User: The target is a bacterial polymerase nucleotidyl transferase domain-containing protein.

Target sequence: MIPPFDSDGHLPPGLHLSDWIEFHERFCIFTHSDCRLQLCHQIERMIEEARASNIVERLIFGGSFVTSKSEPNDFDCVIVLSPGIDYERLQPFQRWVADTREASRRYRGDVFVARANQETLSIYLDFFARNRDGKQVGLIEVTI

Starting nanobody sequence: EVQLVESGGGLVQAGGSLRLSCVASGITDLDNMKAWYRQPPGNERDWVATIYRTSIRYADSVKGRFTVSRDNAKNTLYLQMNSLEPEDTATYYCWDIEGEIWGQGTLVTVSS

Structure prediction before any mutation:
């Protein structure tokens, strides 16, 4: 469940679990800007392709998109891959979500792919869990 | 193949400054995520700072004293360390997202 924004327009610290319906209602319903709707079309496509890939364990969203900002320039997402993947045998539709550069280009966002490696995931989460002022902010994990 | 080589460590007195370098080879996206970590003697590796494109985040313990920068023409990440304190004594490591690898580290010793 996604908590209310604080007075600065940020989520409270922590990793908040959500489904797509709740996420869409909170961050995609346009109030006075078309850019969120356009970003959400790309996010929905990414979620659908991540599910279809059968190699994605978690999807975690951060950055200005998961704030009260009316016109974020893009979205930020960490794709966490399942353990035990044979990267040399991935099919094309799996490669779309298995590589940071490929995913960022395909979905036109800042998409970061973490293997099942806690160090890499921690580096990404440490970066997104603080705003530029150093204050801790919340992240959203959308269920696959 | 991505390789990272840190340098610039040494012995410095408290209040002093050092500049660390991390030279990378095999990198294709020079603006992608890079980080500095440090490992104090006998302790676990601690986060210091992360840079992604123009965004930089610092650990509270170093904010205001340490500055990350990079020179893409030289494929080099820098850590400028000012107002050094004995608790900054550690082996400093750089990390790069493209290889998801660490360098061998460079030792910084701050004497009181």
């Amino acid at each position: 469940m996604i908590p209310p924004f604080d007075s600065d327009g940020h989520l409270p610290p922590g990793l908040h679990l959500s489904d797509w319906i709740e996420f869409h209602e909170r961050f995609c319903i346009f109030t006075h800007s078309d850019c969120r709707l356009q970003l959400c079309h790309q996010i929905e496509r990414m979620i659908e392709e991540a599910r279809a890939s059968n190699i994605v364990e978690r999807l975690i969203f951060g950055g200005s998109f998961v704030t009260s900002k009316s016109e974020p320039n893009d979205f930020d997402c960490v794709i966490v891959l399942s353990p035990g993947i044979d990267y040399e045998r991935l099919q094309p539709f799996q490669r779309w979500v298995a590589d940071t550069r490929e995913a960022s280009r395909r979905y036109r966002g800042d998409v970061f792919v973490a293997r099942a490696n806690q160090e890499t995931l921690s580096i990404y989460l440490d970066f997104f869990a603080r705003n530029r002022d150093g204050k801790q902010v919340g992240l959203i994990e959308v269920t696959i | 193949e991505v390789q990272l080589v840190e340098s610039g460590g040494g012995l410095v007195q408290a209040g002093g400054s050092l500049r660390l370098s991390c030279v990378a080879s095999g990198i294709t996206d020079l603006d992608n995520m890079k980080a500095w970590y440090r490992q104090p003697p006998g302790n676990e590796r601690d986060w210091v700072a992360t840079i992604y494109r123009t965004s930089i985040r610092y650990a509270d313990s170093v904010k205001g004293r340490f500055t990350v920068s990079r020179d893409n023409a030289k494929n080099t990440l820098y850590l400028q360390m000012n107002s050094l304190e004995p608790e900054d004594t550690a082996t400093y490591y750089c990390w790069d997202i493209e290889g998801e690898i660490w360098g061998q580290g460079t030792l910084v010793t701050v004497s009181s």

Expert: All the structures and outcomes discussed here are computed by a structural model, and none has been checked by experiment.

User: Does T50->N/R57->G make this nanobody a better binder?

Expert: No, it is predicted to be a much worse one. Both positions, numbered sequentially along the chain, lie in CDR2. T50 rests against the target's F127, while R57 reaches across target residues F127, R130, N131 and R132 and hydrogen bonds to the R130 backbone. The variant has no reliable modelled pose, and neither replacement can be blamed separately. The starting design remains the parent sequence.

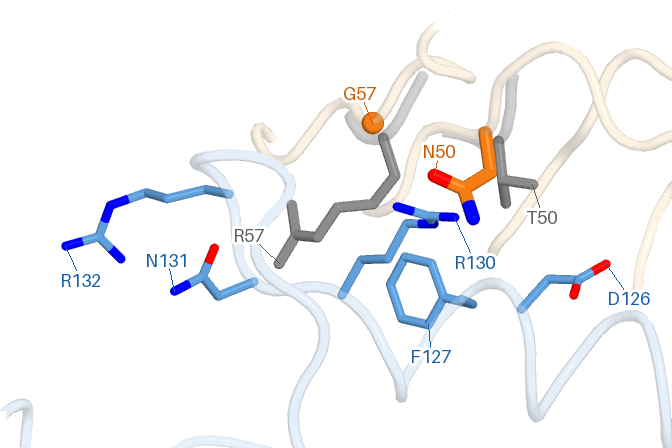
T50->N/R57->G near target residues F127, R130, N131 and R132, with old side chains in gray, new ones in orange and the target's residues in blue. Dashes in these pictures mark polar contacts in a single prediction; the description keeps to bonds found in a majority of the models.

User: If the Y52->R variant were made, would it lose grip on the target?

Expert: Yes, its grip is expected to loosen. Y52, in CDR2, hydrogen bonds to the target's D110 and lies against its aromatic F112 and F127. Arginine could in principle pair with the aspartate, but no dependable pose emerges. A flexible, charged chain is probably a poor substitute for a flat ring here.

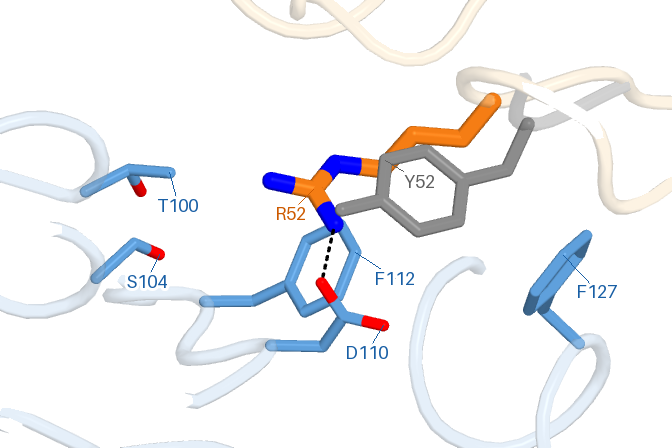
Y52->R beside the target's D110, F112 and F127.

User: Is the interaction with the target likely to be reinforced by Y52->F/E100->Q?

Expert: No, it is likely undermined. Phenylalanine keeps the ring at binder position 52 but lacks the hydroxyl for bonding to the target's D110. Glutamine removes the charge of CDR3's E100, which touches the target's R115 and hydrogen bonds to its T120. The model cannot place this variant with confidence, and either replacement could be responsible.

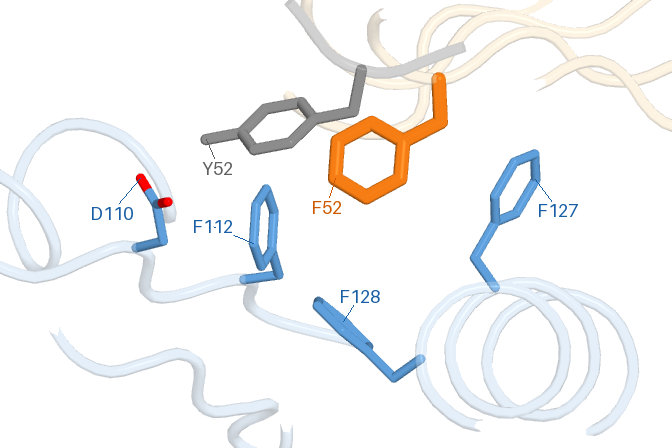
Y52->F with the target's D110, F112, F127 and F128.

User: Is the E100->W variant a stronger binder?

Expert: No, it is predicted to be far weaker. A bulky indole takes the place of the carboxylate next to the target's R115 and T120, and the docking becomes uncertain. This spot may need a smaller, negatively charged hydrogen bond acceptor more than it needs extra surface.

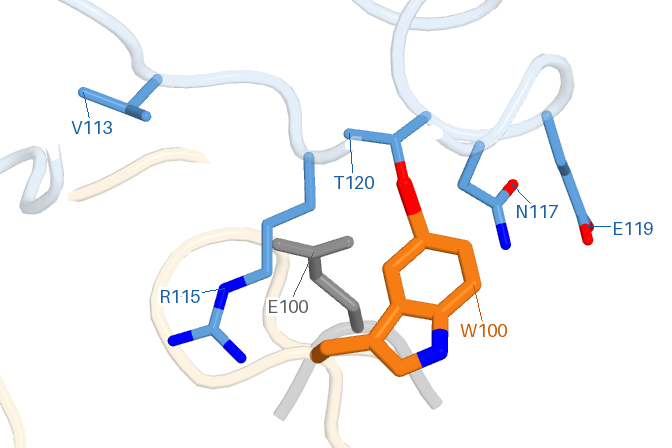
E100->W near the target's R115, N117, E119 and T120.

User: Does S55->T make the nanobody a better binder?

Expert: No, it is no different in the predictions. Serine and threonine at this CDR2 position both touch the target's F127, so the extra methyl group seems to be tolerated. The binder's framework W47 also picks up a contact with the target's D126, without evident benefit. The parent sequence keeps S55.

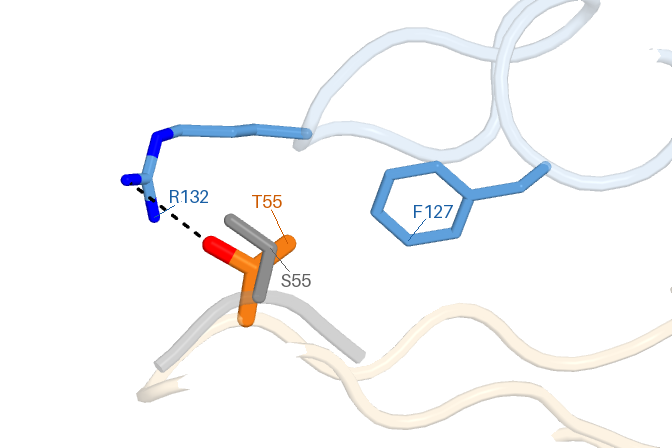
S55->T with the target's F127 and R132.

User: Would the Y52->V variant lose grip on the target?

Expert: Yes, its modelled grip loosens sharply, and no convincing pose remains. Valine is hydrophobic, but it is short and cannot hydrogen bond through its side chain. It presumably cannot span the target's D110, F112 and F127 as tyrosine does.

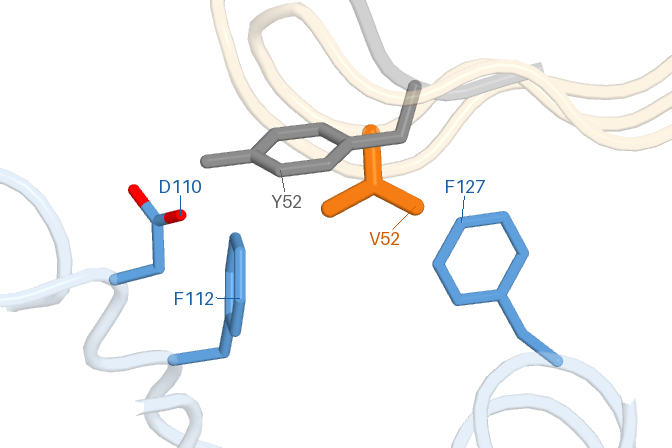
Y52->V facing the target's D110, F112 and F127.

User: Is the interaction likely to be reinforced by T28->P/Y52->K?

Expert: No, it is likely undermined. T28, in CDR1, hydrogen bonds to the target's R101, and proline has no hydroxyl to offer. Lysine at binder position 52 brings a positive charge toward the target's D110 but gives up the ring. The result resembles the arginine variant, though the pose is unresolved and the proline's share is unknown.

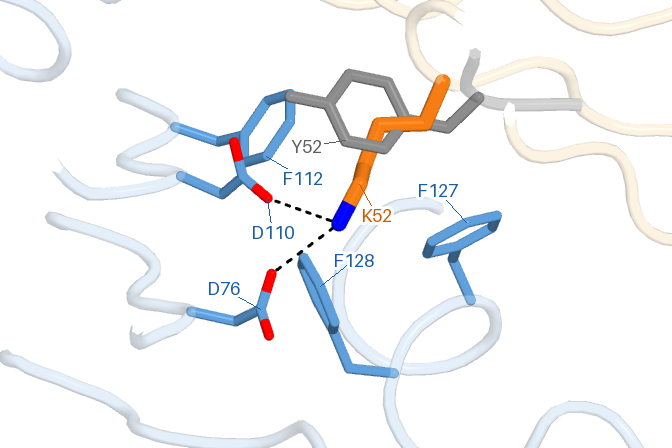
Y52->K among the target's D76, D110, F112 and F127.

User: Is the E100->R variant a stronger binder?

Expert: No, it is computed to be much weaker. The replacement reverses the charge beside the target's R115 and removes the carboxylate that bonds to its T120. Repulsion between the arginines is a plausible cause, but there is no trustworthy pose to confirm it.

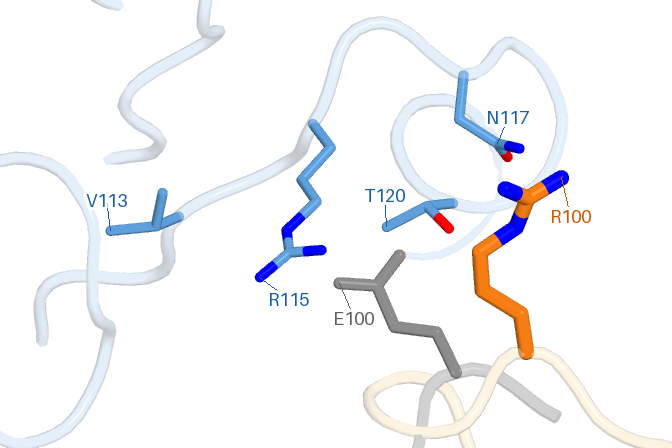
E100->R near the target's R115, N117 and T120.

User: Does E100->Q on its own make a better binder?

Expert: No, a worse one is predicted, though the loss is smaller than with tryptophan or arginine. Glutamine has nearly the shape of glutamate and can still hydrogen bond, yet the placement is again uncertain. That suggests the negative charge near the target's R115 matters. This replacement could also account for the Y52->F/E100->Q result, leaving the effect of phenylalanine unsettled.

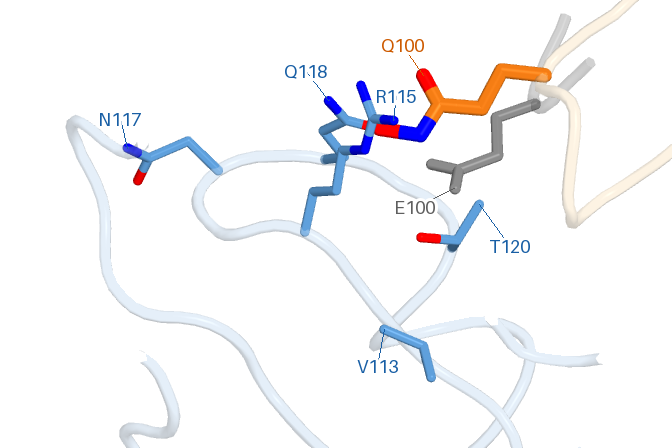
E100->Q near the target's R115, N117, Q118 and T120.

User: If the S55->F/W95->V variant were made, would it lose grip?

Expert: Yes, its grip is expected to loosen greatly. W95, in CDR3, covers T120 and I123 on a target helix, and valine offers much less surface. Phenylalanine meanwhile puts a large ring where the small S55 meets the target's F127. A gap, crowding or both could explain it, since the model settles on no clear arrangement.

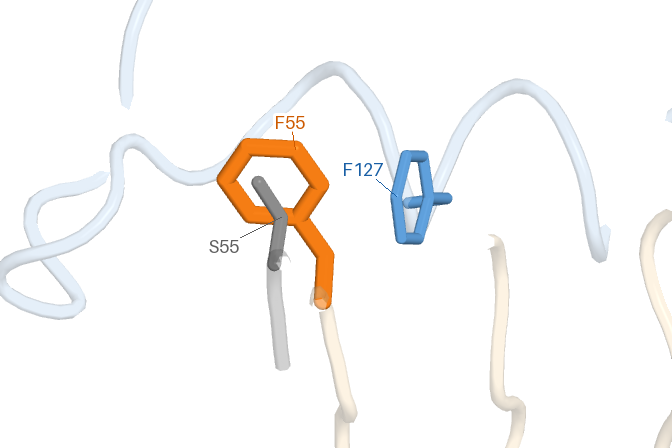
S55->F next to the target's F127.

User: Is the interaction likely to be reinforced by K34->R?

Expert: Yes, it is likely reinforced. Neither lysine nor arginine at this CDR1 position keeps a consistent contact with the target, so the contacts do not explain the gain. An indirect effect on the nanobody's own structure is possible. K34->R joins the parent sequence.

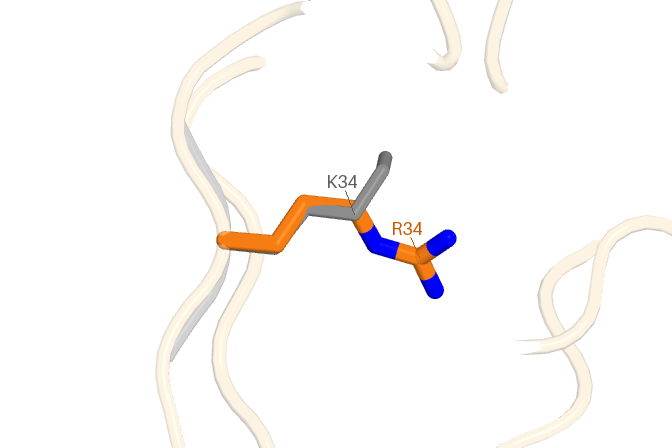
K34->R, with no target residue close enough to be drawn.

User: Is the I97->Q variant a stronger binder?

Expert: Yes, it is predicted to be stronger. In the parent sequence, CDR3's I97 lies against the target's F112 and Y124. Glutamine loses the F112 contact in this model but stays against Y124 and adds a hydrogen bond to it, while the binder's W95 now reaches Y124 too. An amide may suit this spot because tyrosine offers a polar hydroxyl as well as a ring. I97->Q is carried forward.

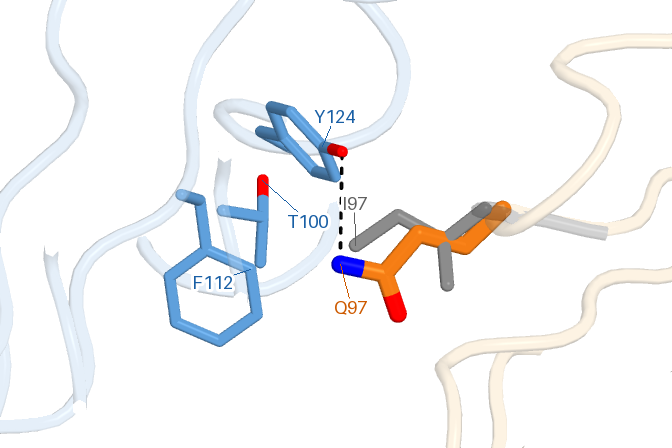
I97->Q with the target's T100, F112 and Y124.

User: Does Y52->S make the nanobody a better binder?

Expert: No, the model makes it a worse one. Serine still touches the target's F127 but loses the hydrogen bond to D110 and the packing on F112, so a hydroxyl without tyrosine's reach seems insufficient. The binder's S55 also leaves the target's F127, and its R57 stops packing against R130. A new salt bridge from the binder's D29 to the target's R101 does not compensate, and Y52 stays.

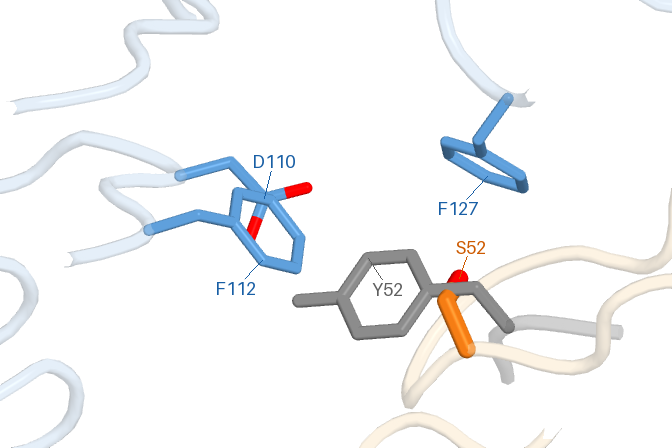
Y52->S beside the target's D110, F112 and F127.

User: Would the L30->P variant lose grip on the target?

Expert: No, its predicted grip stays about the same. Neither leucine nor proline at this CDR1 position makes lasting contact with the target, and the loop appears to accept the more rigid residue. The parent sequence keeps L30.

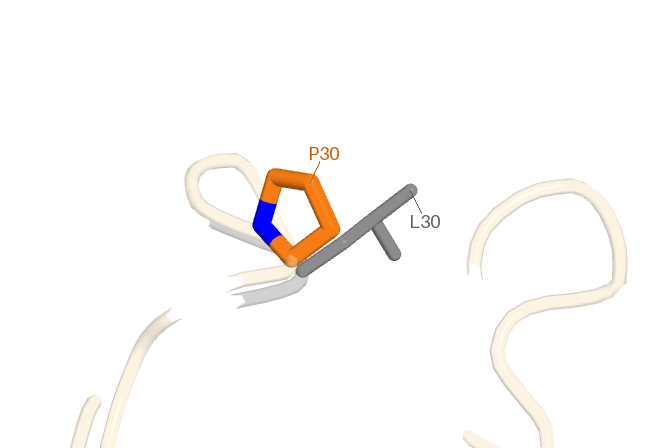
L30->P, with no target residue near enough to be shown.

User: Is the interaction likely to be reinforced by I56->T/R57->G?

Expert: Yes, it is likely reinforced, and both CDR2 replacements enter the parent sequence. I56 has no regular target contact, and the new threonine and glycine only graze the target's F127. The packing of R57 along target residues F127 and R130 to R132 disappears, as do its backbone hydrogen bonds and the contact of S55 with F127. Elsewhere, the binder's D29 forms a salt bridge with the target's R101.

Removing a positive charge near the target's R130 and R132 may help, but neither replacement is tested alone. R57->G also appears in the unfavorable variant with T50->N, so its effect has to be read alongside its partner and its parent sequence.

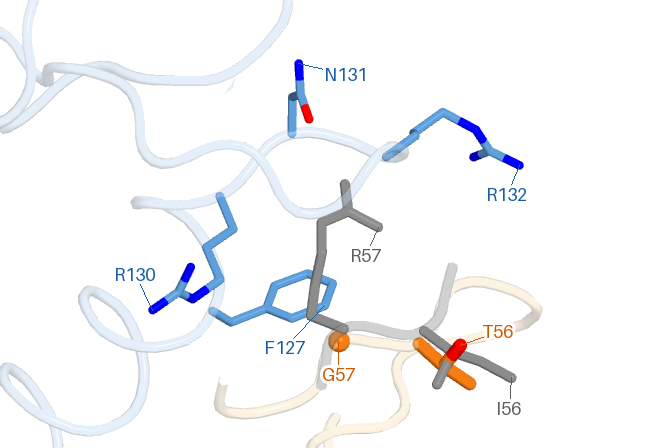
I56->T/R57->G near the target's F127, R130, N131 and R132.

User: Is the D29->Y variant a stronger binder?

Expert: Yes, it is computed to be stronger. This CDR1 position trades its salt bridge with the target's R101 for a ring packed against that arginine. The binder's D31 takes over the salt bridge, and its N32 adds a hydrogen bond to R101. Aromatic rings pair well with arginine, and this fuller set of contacts may outweigh the binder's positive R53 now lying close to R101. D29->Y is kept.

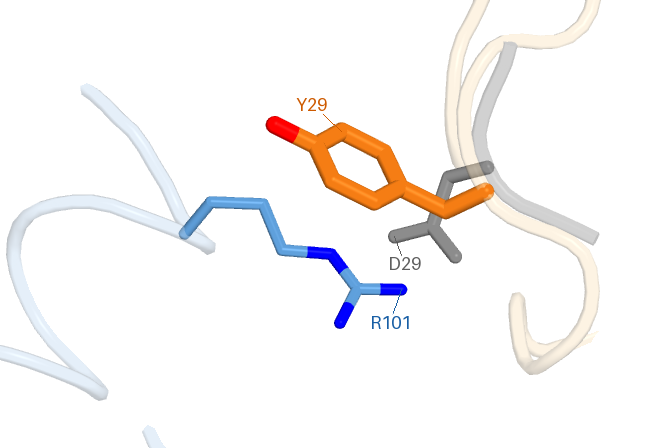
D29->Y against the target's R101.

User: Which design comes out best overall?

Expert: The one carrying D29->Y/K34->R/I56->T/R57->G/I97->Q. It is predicted to bind far better than the starting design, with a confidently modelled interface.

Final sequence: EVQLVESGGGLVQAGGSLRLSCVASGITYLDNMRAWYRQPPGNERDWVATIYRTSTGYADSVKGRFTVSRDNAKNTLYLQMNSLEPEDTATYYCWDQEGEIWGQGTLVTVSS

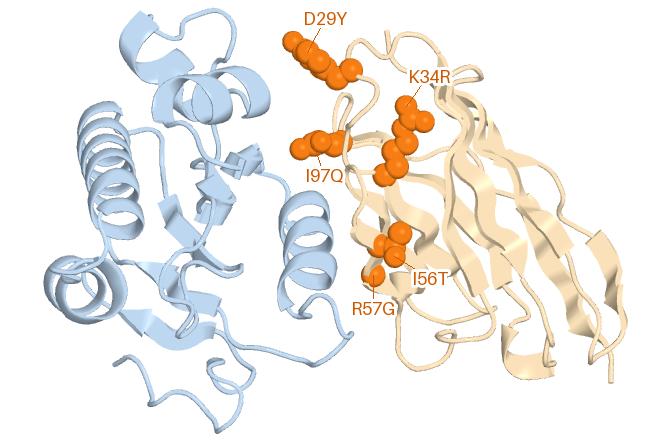
The whole final complex, with the target in pale blue, the binder in pale orange and the side chains that differ from the start as orange spheres.

User: What does this target want from a binder?

Expert: The predictions favor covering the target's F112, I123, Y124 and F127 with aromatic and other uncharged side chains, supplied by the binder's M33, Y37, T50, Y52, W95 and W102. Tyrosine is preferred at 52, where it also bonds to the target's D110. Glutamine is favored over isoleucine at 97, although in the final model it packs against the target's F112 and Y124 without that earlier hydrogen bond.

Around this patch, the models favor glutamate at binder position 100, near the target's R115 and T120, and tyrosine at 29, joining D31 and N32 around the target's R101. In the final complex the binder's R53 and D60 also form salt bridges with the target's D110 and R130, respectively. Arginine at 34 and the pairing of T56 with G57 are favored despite little or no direct contact.

The predictions argue against small or positively charged residues at binder position 52, and against neutral, bulky or positive ones at 100. T50 and W95 are replaced only in unfavorable pairs, so keeping them is prudent, though their individual importance remains uncertain.